A nanobody against the epsilon subunit of RNA polymerase

A tyrosine on one of the target's helices was the landmark of this site, an aromatic ring beside a strand rich in glutamate. The target was DNA-directed RNA polymerase subunit epsilon, and the binder a nanobody of 125 residues. Nothing here was measured: structures and binding outcomes alike were predictions.

Target sequence: MIFKVYYQESKKQNPKRENTHALYLDAVDYPTARAAVEENTPFNVEHIEQLSEKALAYEQQSPDFKLTEF

Starting nanobody: QVQLQESGGGLVQAGGSLRLSCAASGRTSDIYAMGWFRKAPGKEREFVAAIDLITGYTYYADSVKGRFAFSRDNAKNTVYLQMNSLKPEDTAVYYCVASDYGFSSLVFGRPDYYWGQGTQVTVSS

Co-folded model of the target and the binder:
């Protein structure tokens, strides 16, 4: 399953929209996706969205799309 | 917690243009996507367009592709929908929506949306 992870690189207590980034990763479920980011990065995970097949196909058309591997 | 205010609707001749605006206020850090739906008399609500507020990526319904375009002003928490080459079939109430879950949920699924009150667009032949 492909997850879109919204995160911030800063440890600030109140996230700001300008500092929010997204990454994509392949994982078997939501807890696995969250653990992978938390165990391999210092990022502050804001939110995780699972992408449907249609959503993934659409977002893959972006030239900036890439899967993150740890 | 998020309020949406639409503007820019009106009457326009076929082939003409309008620019809709939607200003978001309140807890705007809680939203990840914004978009537009429309409701014409005798039809179900129809998805029109959406923008991912994080990546900037946009999605358009096939019926409006190439004619409608998103832009935004991050300083004002405002998105715009430029509607060109308007057709009588575009006549509807246009609703601004915002998603606190994500871009793909707004486009392909529906958990919970924030909705504006709507703005009327009328395209005369």
């Amino acid at each position: 399953m492909i997850f879109k992870v919204y995160y911030q690189e800063s440890k600030k207590q109140n996230p700001k929209r300008e500092n929010t980034h997204a990454l994509y990763l392949d994982a078997v479920d939501y807890p696995t996706a969250r653990a992978a980011v938390e165990e391999n990065t210092p990022f502050n995970v804001e939110h995780i969205e699972q992408l449907s097949e249609k959503a993934l196909a659409y977002e893959q058309q972006s030239p900036d799309f890439k899967l993150t591997e740890f | 917690q998020v309020q949406l205010q639409e503007s820019g609707g009106g009457l326009v001749q076929a082939g003409g243009s309008l620019r809709l605006s939607c200003a978001a206020s309140g807890r705007t850090s809680d939203i990840y996507a914004m978009g537009w739906f429309r409701k014409a008399p005798g039809k179900e609500r129809e998805f029109v367009a959406a923008i991912d507020l994080i990546t900037g990526y946009t999605y358009y319904a096939d019926s409006v592709k190439g004619r409608f375009a998103f832009s935004r002003d991050n300083a004002k928490n405002t998105v715009y929908l430029q509607m060109n080459s308007l057709k009588p079939e575009d006549t509807a109430v246009y609703y601004c929506v915002a998603s606190d879950y994500g871009f793909s949920s707004l486009v392909f699924g529906r958990p919970d949306y924030y909705w504006g009150q709507g703005t009327q667009v009328t395209v005369s032949s």

Numbering runs sequentially along each chain, without an antibody scheme. The landmark was target Y58, in a helix with K54, A55 and E59. At the start, the binder's CDR3 lay against that helix and the strand carrying H47 and E49, CDR1 reached the loop residue R17, and CDR2 spanned Y6 to S62. Each mutant was made from the incumbent, the best design up to that point, and compared with it.

The first mutant was Y101L/S104T, in CDR3. Binder Y101 had rested on target H47 and E49, with a backbone hydrogen bond to H47, while S104 had a backbone bond to E49 and touched A55. Following these substitutions, the target was predicted to be bound less well. No reliable pose emerged, and neither substitution could be blamed individually.

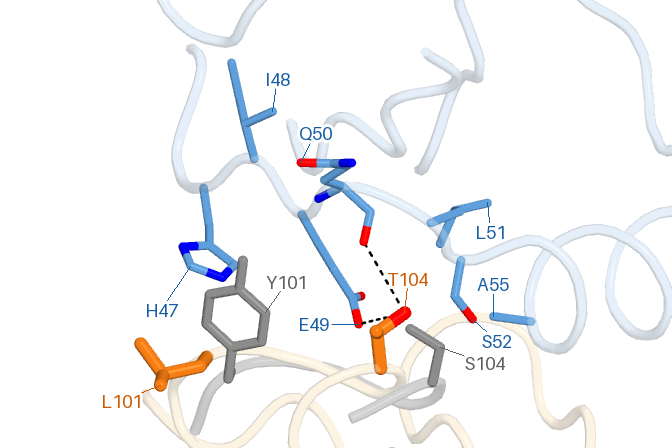
Y101L/S104T near target H47, E49 and A55, with old side chains gray, new ones orange and target residues blue. Dashes in these pictures mark polar contacts in a single prediction; the text follows the consensus of the predictions, so the two can differ.

I31L changed a CDR1 residue that had hydrogen-bonded through its backbone to target R17. The binder's modelled hold was stronger, and this became the incumbent. Leucine kept the same bond, while elsewhere binder F47 met target Y58, Y57 met P63 and Y59 met E59, and F108 left A55. Moving the side-chain branch may have let the binder settle differently, but the local contacts did not explain the gain.

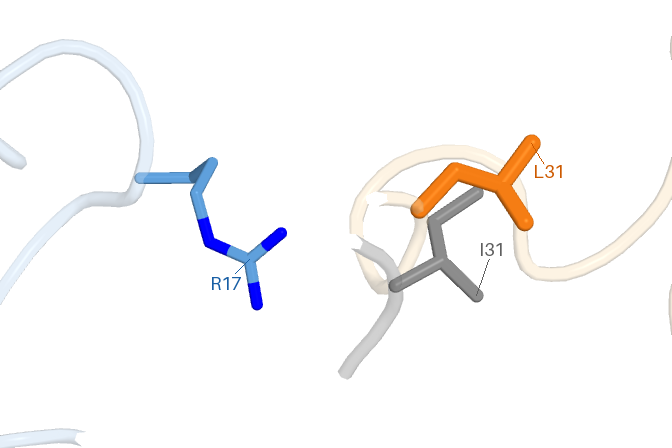
I31L beside target R17.

Y57Q replaced a CDR2 ring that had lain against target S62 and P63. In a couple of words, the prediction was far worse. Glutamine only grazed the target, and the contacts from binder F47 to Y58, and from Y59 and F103 to E59, disappeared. A flexible amide was probably a poor substitute for a flat ring against proline.

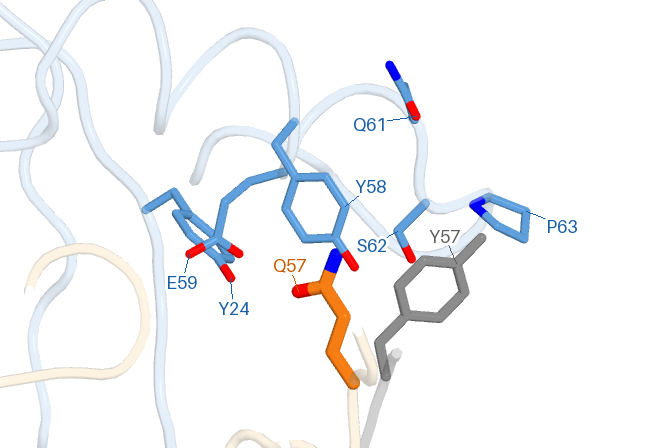
Y57Q with target Y58, E59, S62 and P63.

F103Y added a hydroxyl to the CDR3 ring that sat against target Y58 and E59. The target was then expected to be bound far less well than by the incumbent. No dependable pose was found. Possibly the hydroxyl had too little room, or was buried without a partner.

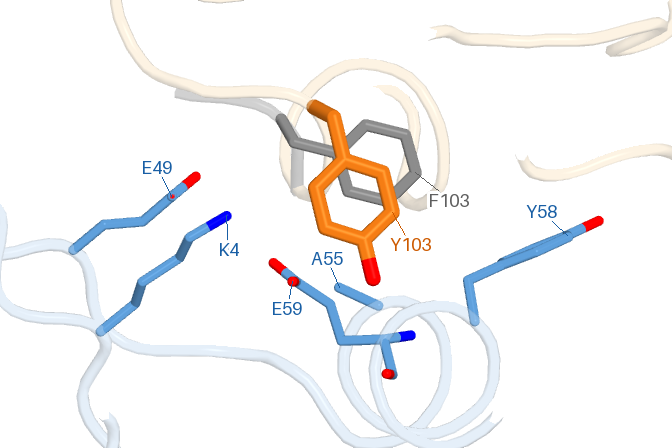
F103Y, laid onto the incumbent's pose, with target K4, E49, A55, Y58 and E59.

Y101N/F108D exchanged two CDR3 rings for small polar groups. Binder Y101 had covered target H47 and E49, and F108 had leaned on S52 and K54. The computed hold was stronger, and both substitutions were carried forward. N101 kept the backbone bond to H47 and added a side-chain bond to it, while D108 and S104 each gained a hydrogen bond to target S52. These polar patches seemed to suit hydrogen bonding better than aromatic bulk, although the credit belonged to the pair.

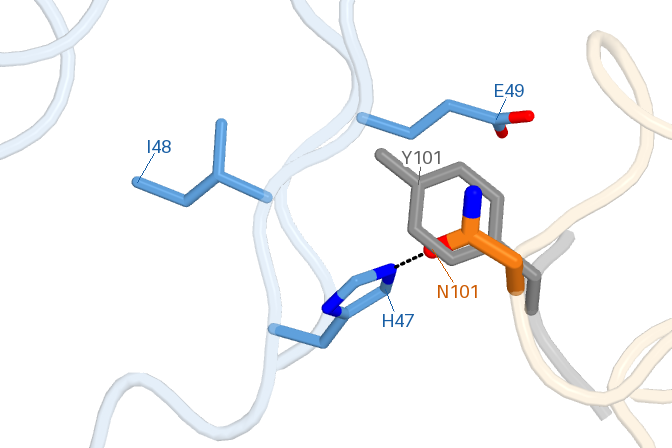
Y101N beside target H47, I48 and E49.

S29Q lengthened a CDR1 residue whose backbone bonded to target R17. In a word, the prediction was neutral, and the incumbent stayed. Glutamine made the same bond, which presumably depended little on the side chain.

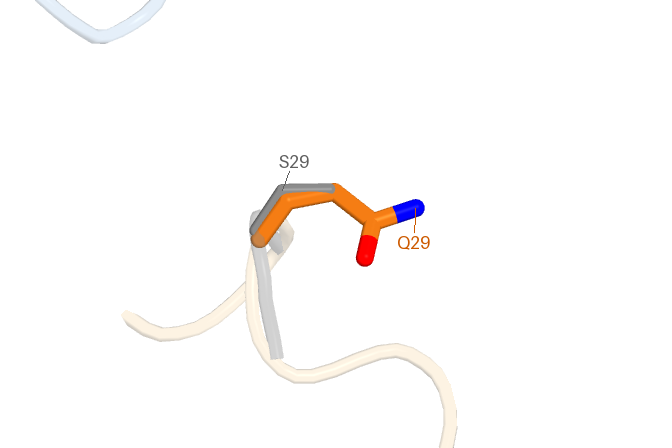
S29Q, with no target residue close enough to draw.

Y32F removed the hydroxyl from a CDR1 tyrosine that touched target Y6, R17 and H47 and hydrogen-bonded to E46. Following this substitution, predicted binding was poorer. The ring stayed on Y6 and H47 but lost both R17 and the bond to E46. Tyrosine can donate a hydrogen bond to a carboxylate and phenylalanine cannot, which was the likely cost.

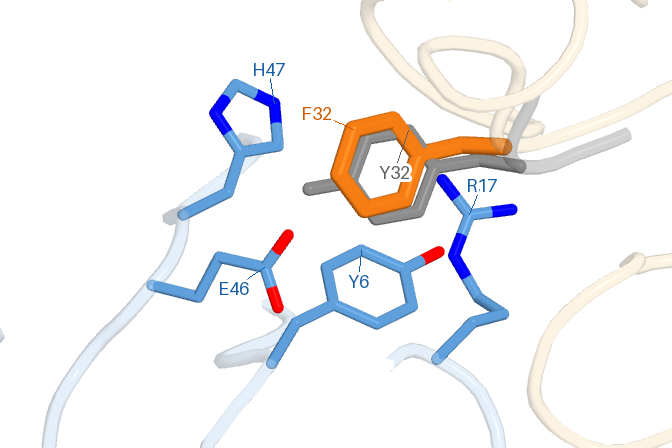
Y32F among target Y6, R17, E46 and H47.

Y32F/I54L took the same hydroxyl from target E46 and also reshaped binder I54, in CDR2, which had nestled against Y6, T20 and H21. The modelled hold was much weaker. L54 touched R17 instead of H21, binder Y57 left S62 and D64, and N101 lost its side-chain bond to H47. As the drop exceeded that for Y32F alone, leucine probably fitted less well than isoleucine, at least alongside F32.

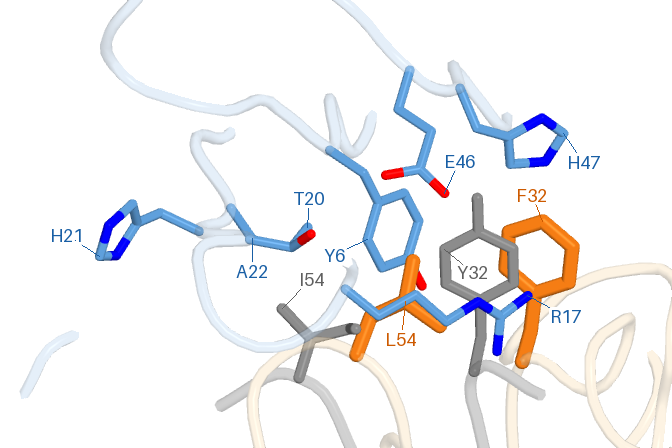
Y32F/I54L with target Y6, R17, T20, H21, E46 and H47.

I54H/Y59K altered two CDR2 residues, binder I54 on target Y6, T20 and H21, and binder Y59 on Y58 and E59. The computed verdict was far worse. The mutant had no convincing pose, so there were no contacts to interpret. Both substitutions traded a packing surface for something more polar, and either could have been responsible.

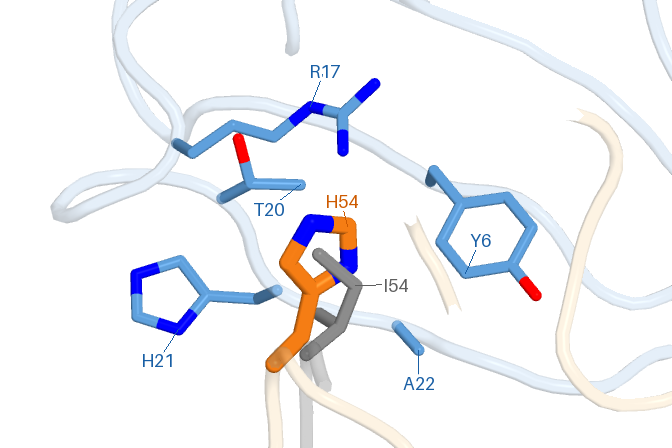
I54H, laid onto the incumbent's pose, near target Y6, T20 and H21.

L31N/G102S changed binder L31, with its backbone bond to target R17, and G102 in CDR3, which only brushed Y6 and E49. The target was predicted to be bound less well afterwards. N31 kept the bond, and S102 reached Y6 and hydrogen-bonded to E49. Binder S104 also gained a bond to E49, but lost its packing on E49 and L51 and a bond to target S52. Giving glycine a side chain may have displaced the loop, though the lost leucine could also have mattered.

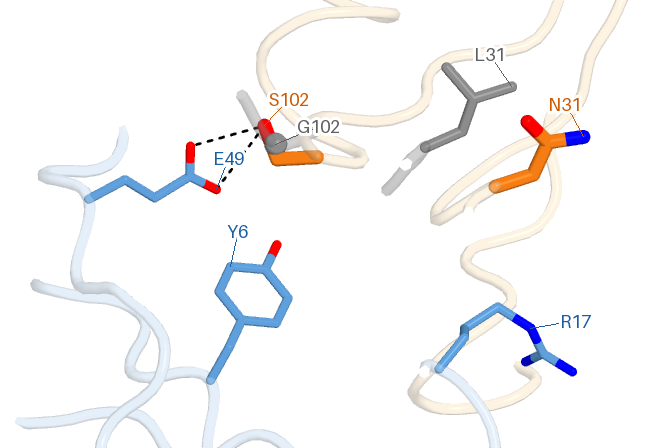
L31N/G102S with target Y6, R17 and E49.

F103K put a positive charge in place of binder F103, which in this incumbent lay against target A55, Y58 and E59 and had a backbone bond to E49. The expected hold was far weaker. Lysine merely touched E49, forming no salt bridge and giving up both the helix and the backbone bond. Taken with F103Y, this suggested a spot that wanted a nonpolar ring despite the surrounding acids.

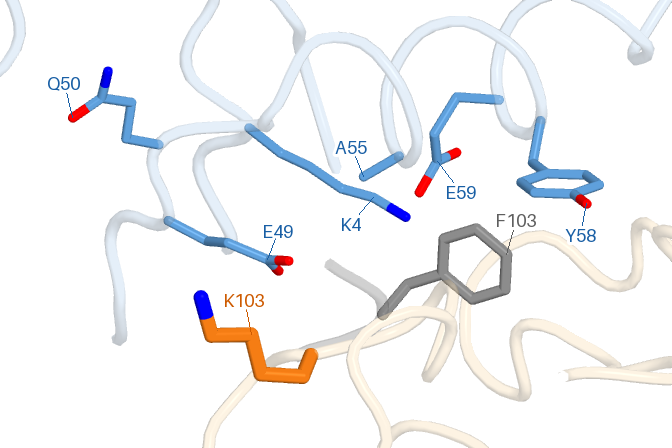
F103K with target K4, E49, A55, Y58 and E59.

S104I enlarged a CDR3 serine that bonded to target E49 through its backbone, touched E49 and L51, and hydrogen-bonded to both the backbone and side chain of S52. Summed up, the prediction was much worse. No trustworthy pose remained. Isoleucine has no hydroxyl and, like the threonine in Y101L/S104T, branches close to the backbone, so crowding and lost bonds were both plausible causes.

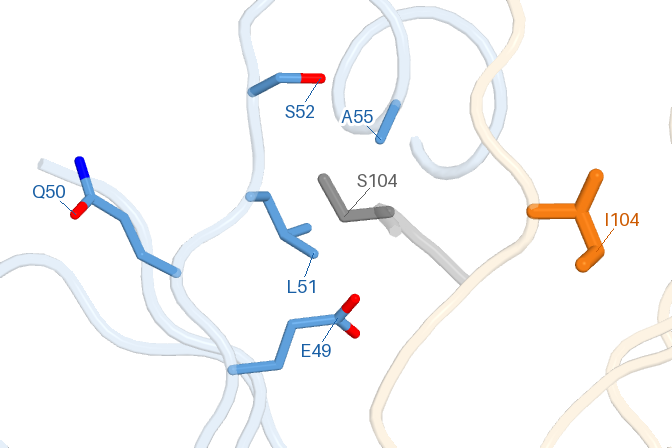
S104I, laid onto the incumbent's pose, near target E49, L51 and S52.

Y59R/G102S replaced binder Y59, the ring on target Y58 and E59, along with G102 at the fringe of Y6 and E49. Following these substitutions, modelled binding was far poorer. Arginine kept both contacts and formed a salt bridge with E59, while S102 scarcely reached the target. However, binder F103 left Y58, N101 lost a bond to H47 and framework K65 lost its bond to Q61. The salt bridge apparently could not repay those losses, whichever substitution caused them.

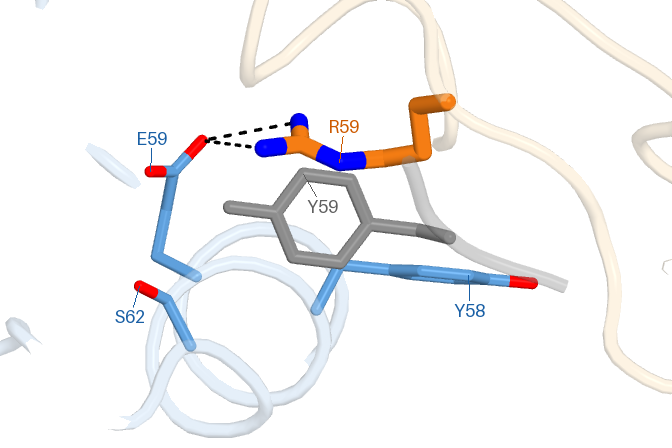
Y59R beside target Y58, E59 and S62.

Y59T/V107D changed two binder residues that met target Y58: Y59, which also touched E59, and V107 in CDR3, which also touched K54. The predicted hold was much weaker. Neither new residue kept a stable contact, the pose shifted, and N101 lost its backbone bond to H47. Taking two hydrophobic surfaces off the helix probably loosened the whole arrangement.

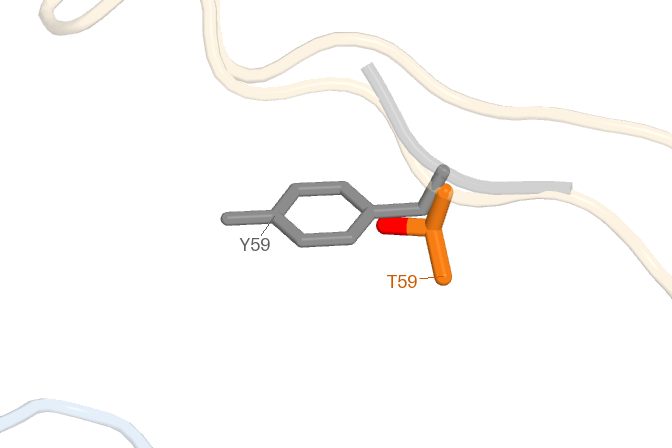
Y59T, with the old binder laid onto the new pose and no target residue close enough to draw.

V107L added one carbon to the binder valine resting on target K54 and Y58. In a word, the prediction was better, and this mutant became the incumbent. Leucine kept both contacts and reached A55, probably covering the helix face more fully. Elsewhere, binder D52 bonded to Y6 and was no longer close to the like-charged E59, and Y59 bonded to K4, although I54 left H21 and Y57 lost a bond to D64.

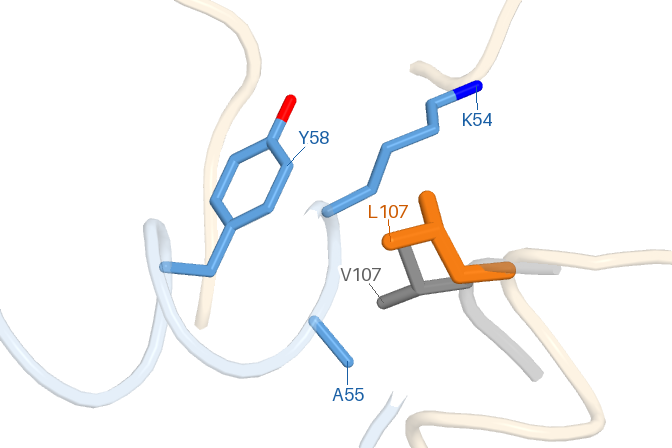
V107L against target K54, A55 and Y58.

S104E introduced an acid at the binder serine lodged against target E49, L51 and S52. The target was expected to be bound far less well. Glutamate kept the hydrogen bonds to E49 and S52 and reached A55, but binder D52 and Y59 lost their bonds to Y6 and K4, and D52 was again near E59. The local contacts hardly explained so large a drop. Excess bulk would fit all the replacements tried here, perhaps compounded by repulsion from E49.

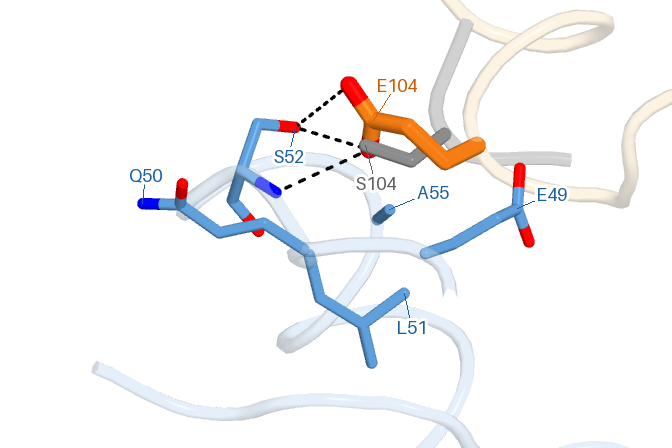
S104E with target E49, L51, S52 and A55.

The best design overall carried I31L/Y101N/V107L/F108D. It was predicted to bind far better than the start, with a confidently modelled interface, although D108 was no longer among its contacts.

Final nanobody: QVQLQESGGGLVQAGGSLRLSCAASGRTSDLYAMGWFRKAPGKEREFVAAIDLITGYTYYADSVKGRFAFSRDNAKNTVYLQMNSLKPEDTAVYYCVASDNGFSSLLDGRPDYYWGQGTQVTVSS

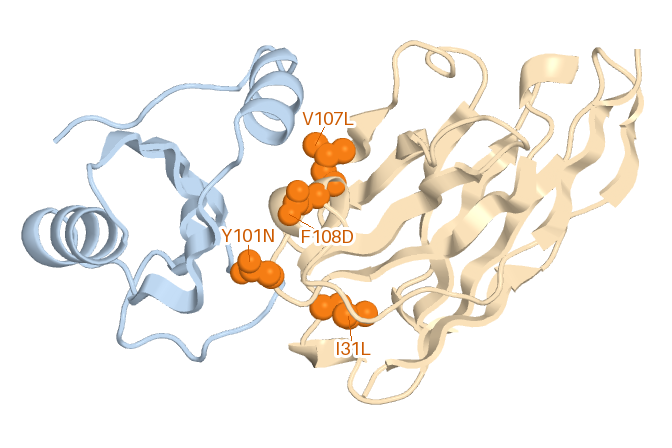
The whole final complex, target pale blue and binder pale orange, with side chains that differ from the start as orange spheres.

The predictions favored hydrophobic cover for the target helix around Y58, from binder F103, L107, Y59 and framework F47, with Y57 kept aromatic. Along the strand from H47 to the loop at S52, they favored backbone hydrogen bonds from binder positions 101 and 103 to 105, with a small serine at 104 and, on the evidence of paired substitutions only, asparagine at 101, aspartate at 108 and glycine at 102. Around target Y6 they favored isoleucine at binder 54 and a tyrosine at 32 to bond with E46, while binder D52, never varied, paired with K4. Target R17 was held through the backbone, with leucine preferred at 31 and some latitude at 29. The things to avoid were a hydroxyl or charge at 103, anything larger than serine at 104, and trading the rings on the helix for positive charges simply because glutamates lay nearby.